# Reading the interface between a nanobody and FliS

This nanobody covers a patch of the flagellar protein FliS made of two neighboring helices, the short loops beside them and an extended tail near the C-terminus. The surface mixes small and greasy side chains with charged ones and exposed backbone.

FliS target: MSFAHNQAMSAYRTAAAQVPPNVAVVKLYDLAIRSIRLAIVSLGEGKVEDTYIAVNKACQVLRGLTSNLRFSPDNDMADTLKSTYVANMIALHTAFGKPDAARRYAQIAEGLLELRNAWADIAGMPRAKSLLQRSTSNAVRTPL

Starting nanobody: EVQLVESGGGLVQAGGSLRLSCVASGISDSLVLMAWYRQPPGNERDWVATIVDDTIRYADSVKGRFTVSRDNAKNTLYLQMNSLEPEDTATYYCWDLLDYIWGQGTLVTVSS

Predicted complex (target, then binder):
């Protein structure tokens, strides 16, 4: 476990303790989705190592979501979410290096965005826009 | 089926300007994940710019001189190239990351 991974997990736990649980979940989805978008950007730049780093970061966030699940014998919601997070981590790693990696990353991010927005509705937070939703702007934006 | 066609290349003197076009057909609504690359004669393809939705990143060698813009009504991506140098001589390609399609390229020659 790298030093950077341990620092990311500590910051995650601190943030989760300071906000309502549903808000903390939404913020973690946003972090995972942003990491996947960074993988797409790095892929378009031809930066293989940066793509790999971004994929691993997304997986670290998904592991964090998994480790915070609360299981109940009367409800299989946590089991379903765990299966979903594990499947997404596998899909992210499997896509790495493939010719269609950008499409696979975008589809994974869209699936996570759907879940994120479902949590946001519960938490009273605004919905976030799809990556694949075409912008109507012709203007070039400054860098993130 | 997606097709990308670059145009606007040609011969230009150093210090001059050109605007390249990349017209997408077969996709009614997507210039979301795109890139510009260039291949100098006898060399490998070099990254120029990456476009993710409205966010664009540029290679250091072209920052401040090249600008990407988009006309969604025409399904066209543009590369405005200013202050051209002989080192910018290359075949320029657009790349659709989402559909994994490359254009045929358009040749830019910058004379000293």
């Amino acid at each position: 476990m790298s030093f950077a991974h341990n620092q990311a997990m500590s910051a995650y736990r601190t943030a989760a303790a300071q906000v309502p649980p549903n808000v903390a979940v939404v913020k973690l989805y946003d972090l995972a989705i942003r990491s996947i978008r960074l993988a797409i950007v790095s892929l378009g730049e031809g930066k293989v190592e940066d793509t790999y780093i971004a994929v691993n970061k997304a997986c670290q966030v998904l592991r964090g979501l998994t480790s915070n699940l609360r299981f109940s014998p009367d409800n299989d919601m946590a089991d379903t979410l765990k299966s979903t997070y594990v499947a997404n981590m596998i899909a992210l790693h499997t896509a790495f290096g493939k010719p269609d990696a950008a499409r696979r990353y975008a589809q994974i991010a869209e699936g996570l965005l759907e879940l994120r927005n479902a949590w946001a509705d519960i938490a009273g937070m605004p919905r976030a826009k799809s990556l694949l939703q075409r912008s109507t702007s012709n203007a070039v934006r400054t860098p993130l | 089926e997606v097709q990308l066609v670059e145009s606007g290349g040609g011969l230009v003197q150093a210090g001059g300007s050109l605007r390249l076009s990349c017209v997408a057909s077969g996709i009614s609504d997507s210039l979301v994940l795109m890139a510009w690359y260039r291949q100098p004669p006898g060399n490998e393809r070099d990254w120029v710019a990456t476009i993710v939705d409205d966010t664009i990143r540029y290679a250091d060698s072209v920052k401040g001189r090249f600008t990407v813009s988009r006309d969604n009504a025409k399904n066209t991506l543009y590369l405005q190239m200013n202050s051209l140098e002989p080192e910018d001589t290359a075949t320029y390609y657009c790349w659709d990351l989402l559909d994994y399609i490359w254009g045929q390229g358009t040749l830019v020659t910058v004379s000293s």

Numbering runs sequentially along each chain, not by an antibody scheme. All structures and binding outcomes here are computed, not measured. Each candidate makes one or more swaps in the running best, which is initially the starting nanobody.

## 1. Asp29Pro

In the Asp29Pro variant, predicted recognition of FliS is better. Asp29, in CDR1, only grazes target Arg134, whereas Pro29 forms a backbone hydrogen bond to it. Proline's rigid ring may help hold the loop in a suitable shape. The swap is carried forward.

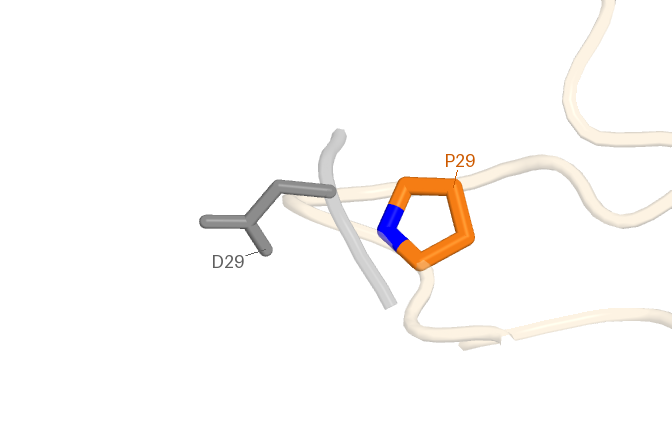
Asp29Pro with the old binder laid onto the new pose, old side chain gray and new orange; target residues, blue in other close-ups, are too distant to draw. The close-ups each come from a single predicted structure, whose polar contacts are dashed; only those that persist from model to model count as bonds in the text.

## 2. Asp53Leu

When Asp53Leu is introduced into the running best, modelled binding is weakened. This CDR2 position trades a salt bridge with target Lys129 for a greasy contact with target Leu131, which binder Leu33 stops touching. The charge pair seems to be worth more, and Asp53 stays.

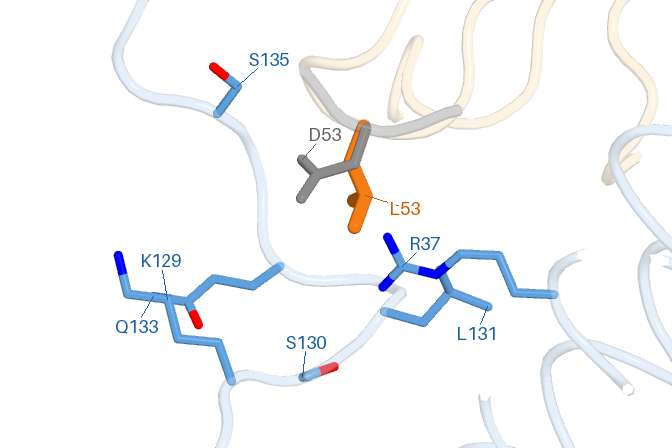
Asp53Leu with target residues including Arg37, Lys129 and Leu131.

## 3. Tyr58Asp and Tyr100Trp

The prediction for Tyr58Asp with Tyr100Trp is severely impaired binding. Beforehand, Tyr58 in CDR2 brushes target Thr142, and Tyr100 in CDR3 rests on target Pro99. The variant cannot be placed reliably, so neither swap can be singled out, and both are dropped.

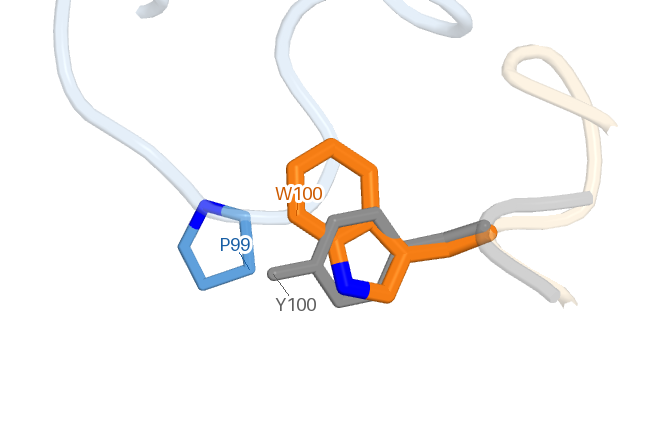
Tyr100Trp beside target Pro99.

## 4. Leu33Phe and Leu97Ile

Relative to the running best, Leu33Phe with Leu97Ile is predicted to bind better. In CDR1, Phe33 keeps the contact with target Ile40 and exchanges Leu131 for Arg37. In CDR3, Ile97 stays against target Gly44 but leaves Ala102, which binder Leu98 picks up.

Both swaps reshape hydrophobic side chains, plausibly improving the fit against the helices, though their separate contributions are unknown. The pair joins the running best.

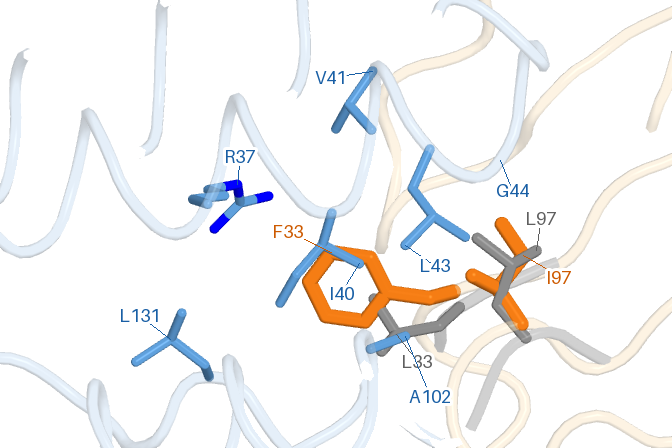
Leu33Phe and Leu97Ile with target residues including Arg37, Ile40, Gly44 and Ala102.

## 5. Asp99Lys

The Asp99Lys variant is predicted to recognize FliS less well. Asp99, in CDR3, forms a salt bridge with target Arg103, while the positively charged lysine finds no lasting partner. New hydrogen bonds to the target's tail at Ser137 and Arg141 apparently cannot make up for the charge reversal. Asp99 remains.

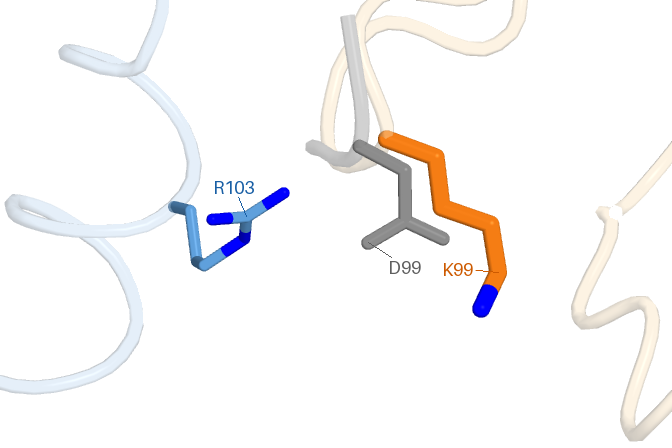
Asp99Lys beside target Arg103.

## 6. Arg57Tyr

With Arg57Tyr in the running best, computed binding is greatly weakened. Arg57, in CDR2, lies against target Val41 and forms a salt bridge with Glu45, despite the like charge of target Lys47 nearby. The tyrosine variant has no trustworthy docking position, but losing the charge pair is a likely cause. The swap is discarded.

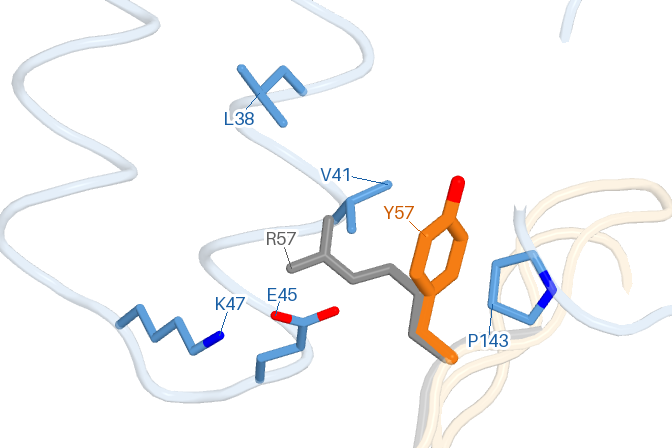
Arg57Tyr laid onto the earlier design's pose, with target residues including Val41, Glu45 and Lys47.

## 7. Pro29Tyr and Leu98Trp

For Pro29Tyr with Leu98Trp, the model predicts much poorer binding. Pro29, by now only skimming target Arg134, becomes a tyrosine with no persistent contact. In CDR3, Leu98 nestles against target Ile40, Ala102 and Ala106, while tryptophan keeps Ala106 and shifts to Arg103. This candidate alone cannot apportion the loss, and neither swap is kept.

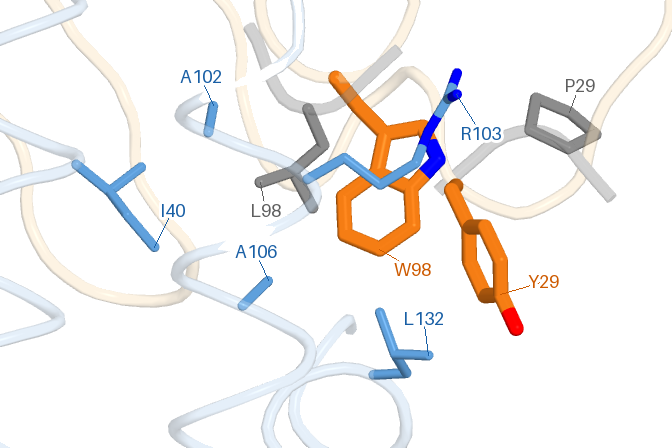
Leu98Trp and Pro29Tyr with target residues including Ile40, Ala102, Arg103 and Ala106.

## 8. Leu98Trp

Compared with the running best, Leu98Trp alone is expected to bind far worse. Tryptophan again gives up target Ile40 and Ala102, this time lying against Arg103, Ala106 and Leu132. Its double ring seems too bulky for leucine's spot. That is enough to account for the previous result, leaving the effect of Tyr29 unknown. Leu98 stays.

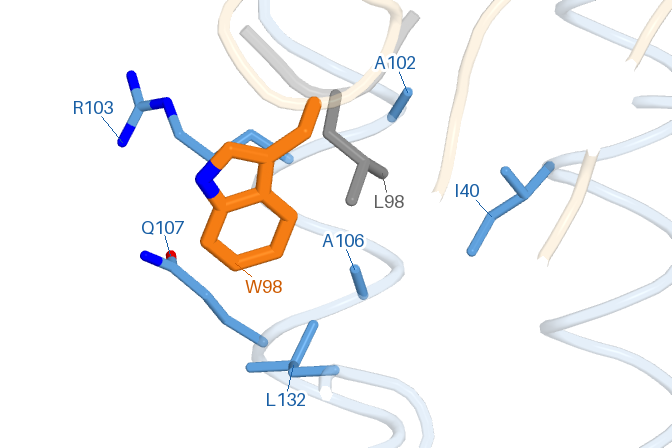
Leu98Trp with target residues including Ala102, Arg103, Ala106 and Leu132.

## 9. Asp53Thr and Trp95Asp

In the variant with Asp53Thr and Trp95Asp, predicted recognition is far poorer. Asp53 had been pairing with target Lys129 and hydrogen bonding to the backbone of Ser135, while Trp95, in CDR3, covered target Gly44. No dependable complex emerges. Removing a salt bridge or replacing a broad ring with a charge could each be costly, and both swaps are left behind.

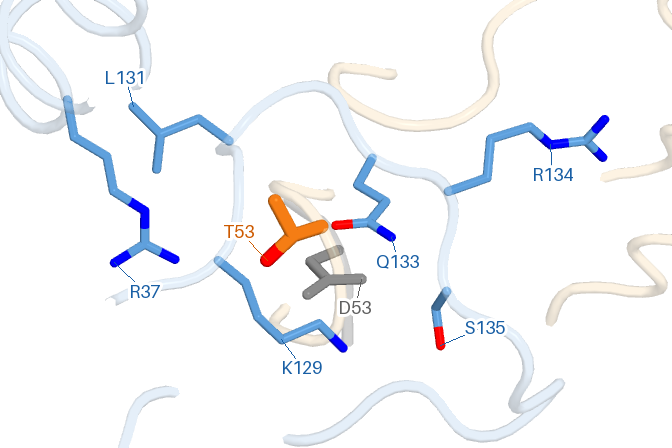
Asp53Thr with target residues including Arg37, Lys129 and Ser135.

## 10. Ala35Pro and Arg57His

When Ala35Pro and Arg57His enter together, modelled binding falls sharply, and the nanobody's placement becomes uncertain. Ala35, at the end of CDR1, had only slight contact with target Gly44, but proline could distort the strand there. Histidine, short and mostly neutral, is an unlikely substitute for arginine opposite target Glu45. Either could be responsible, and neither is retained.

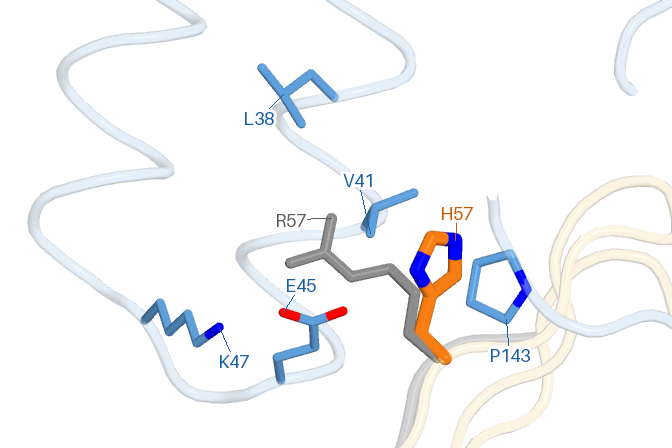
Arg57His laid onto the earlier design's pose, with target residues including Val41, Glu45 and Lys47.

## 11. Ile97Thr

The model's prediction for Ile97Thr is strongly impaired binding. Ile97 sits against target Gly44, where the absence of a side chain lets a hydrophobic group approach closely. Threonine is smaller and more polar, which may spoil that fit, although the predicted complex is too uncertain to show it. Ile97 is kept.

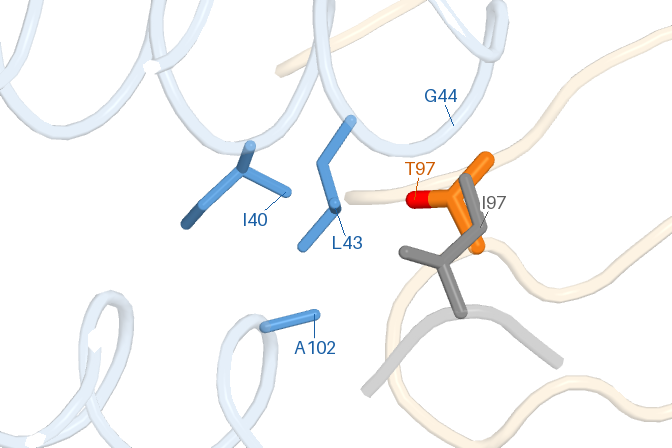
Ile97Thr with target Ile40, Leu43, Gly44 and Ala102.

## 12. Tyr100Asn

Set against the running best, Tyr100Asn is predicted to bind better. Tyr100 is now only loosely in contact with target Pro99, whereas asparagine's small amide hydrogen bonds to that residue's backbone.

Elsewhere, binder Asp54 and Ile56 pair backbone to backbone with target Arg141, and binder Arg70 bonds to the backbone of Ser137. These bonds also appeared with Asp99Lys, so they do not guarantee a gain. Asn100 is carried forward.

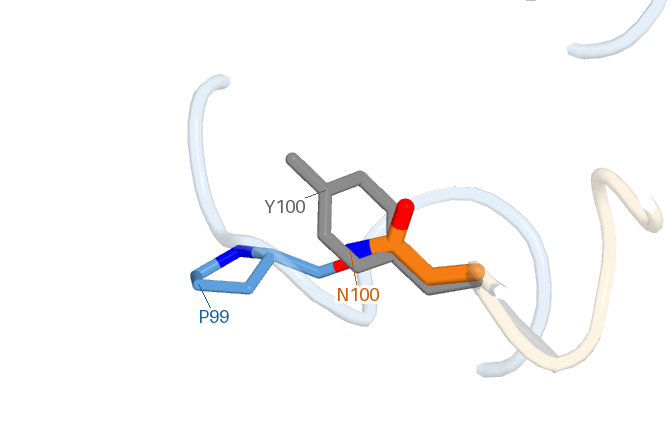
Tyr100Asn beside target Pro99.

## 13. Val32Asp

In the Val32Asp variant, predicted recognition is essentially unchanged. Val32, in CDR1, leans on target Leu132 and Arg134, while aspartate moves against Ser135 and hydrogen bonds to its backbone. Binder Asn72 loses its own bond there, so the exchange looks roughly even. The running best keeps Val32.

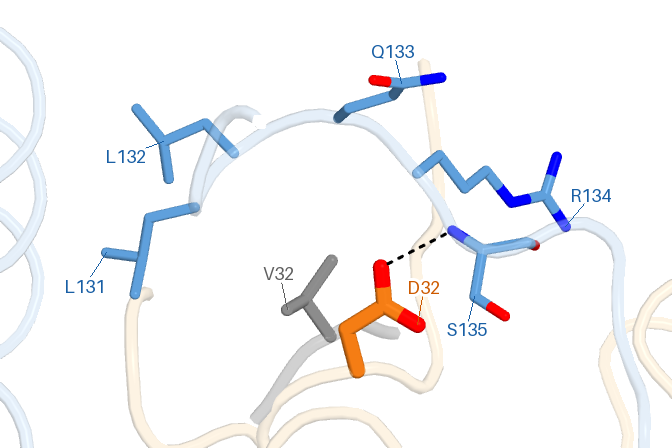
Val32Asp with target residues Leu131 through Ser135.

## 14. Leu98Arg

Introducing Leu98Arg weakens modelled binding. Leucine's contact with target Ala102 gives way to contact with Arg103, including a hydrogen bond between backbones, and binder Asp54 loses its bond to target Arg141. Like tryptophan, arginine appears to fit poorly beside Ala102, and it also brings positive charge next to Arg103. The swap is dropped.

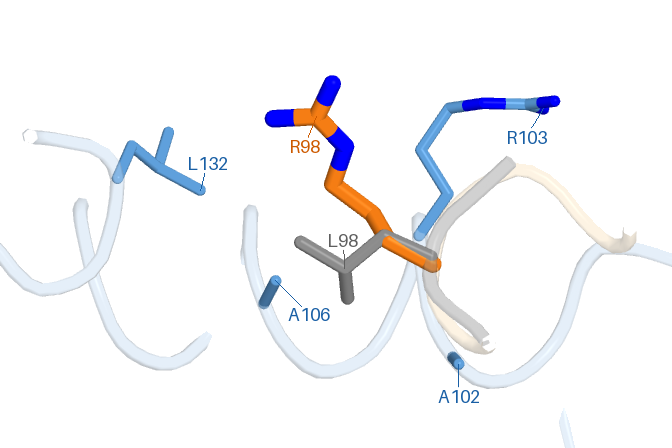
Leu98Arg with target Ala102, Arg103, Ala106 and Leu132.

## 15. Asp53Ser and Asn100Phe

Asp53Ser with Asn100Phe is predicted to impair binding heavily. Asp53, now paired with target Arg37, surrenders that salt bridge for a serine hydrogen bond to the backbone of Leu131. Phe100 rests on target Pro99 but cannot make asparagine's hydrogen bond, and the backbone pairing with target Arg141 disappears. Both swaps could contribute, and neither is kept.

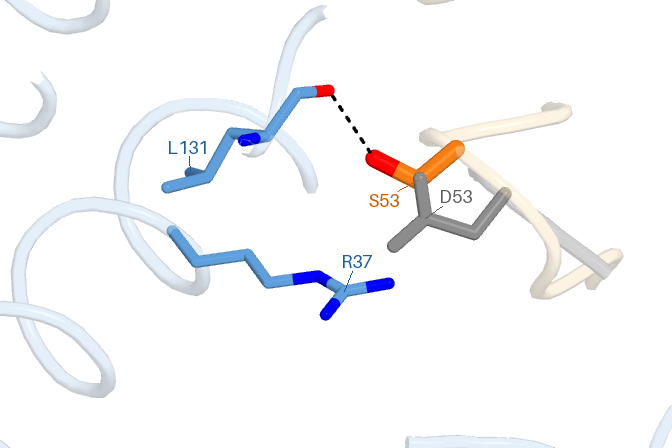
Asp53Ser with target Arg37 and Leu131.

## What FliS wants from a binder

The best design overall is candidate 12, carrying Asp29Pro, Leu33Phe, Leu97Ile and Tyr100Asn. Its modelled interface is confident, and it is predicted to bind far better than the starting nanobody.

Final nanobody: EVQLVESGGGLVQAGGSLRLSCVASGISPSLVFMAWYRQPPGNERDWVATIVDDTIRYADSVKGRFTVSRDNAKNTLYLQMNSLEPEDTATYYCWDILDNIWGQGTLVTVSS

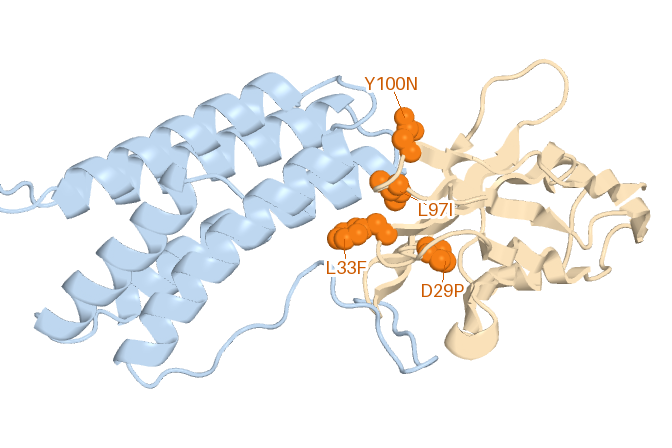
The final complex, with FliS pale blue, the nanobody pale orange and side chains that differ from the start as orange spheres.

The predictions favor hydrophobic side chains against the helices: binder Phe33 on target Ile40, Trp95 and Ile97 over Gly44, and Leu98 on Ala102. Around them, they favor complementary charges, with binder Arg57 facing Glu45, Asp99 facing Arg103, and Asp53 facing Arg37 or Lys129.

At the edges, they prefer proline at binder position 29 and a small hydrogen-bonding asparagine at 100, while 32 accepts valine or aspartate. Binder Asp54, Ile56, Arg70, Asn72 and Asn75 hold the target's tail through hydrogen bonds, though none was varied.

The changes to avoid, according to these models, are removing or reversing the paired charges, putting a small polar side chain at 97, and placing a bulky or positively charged one at 98.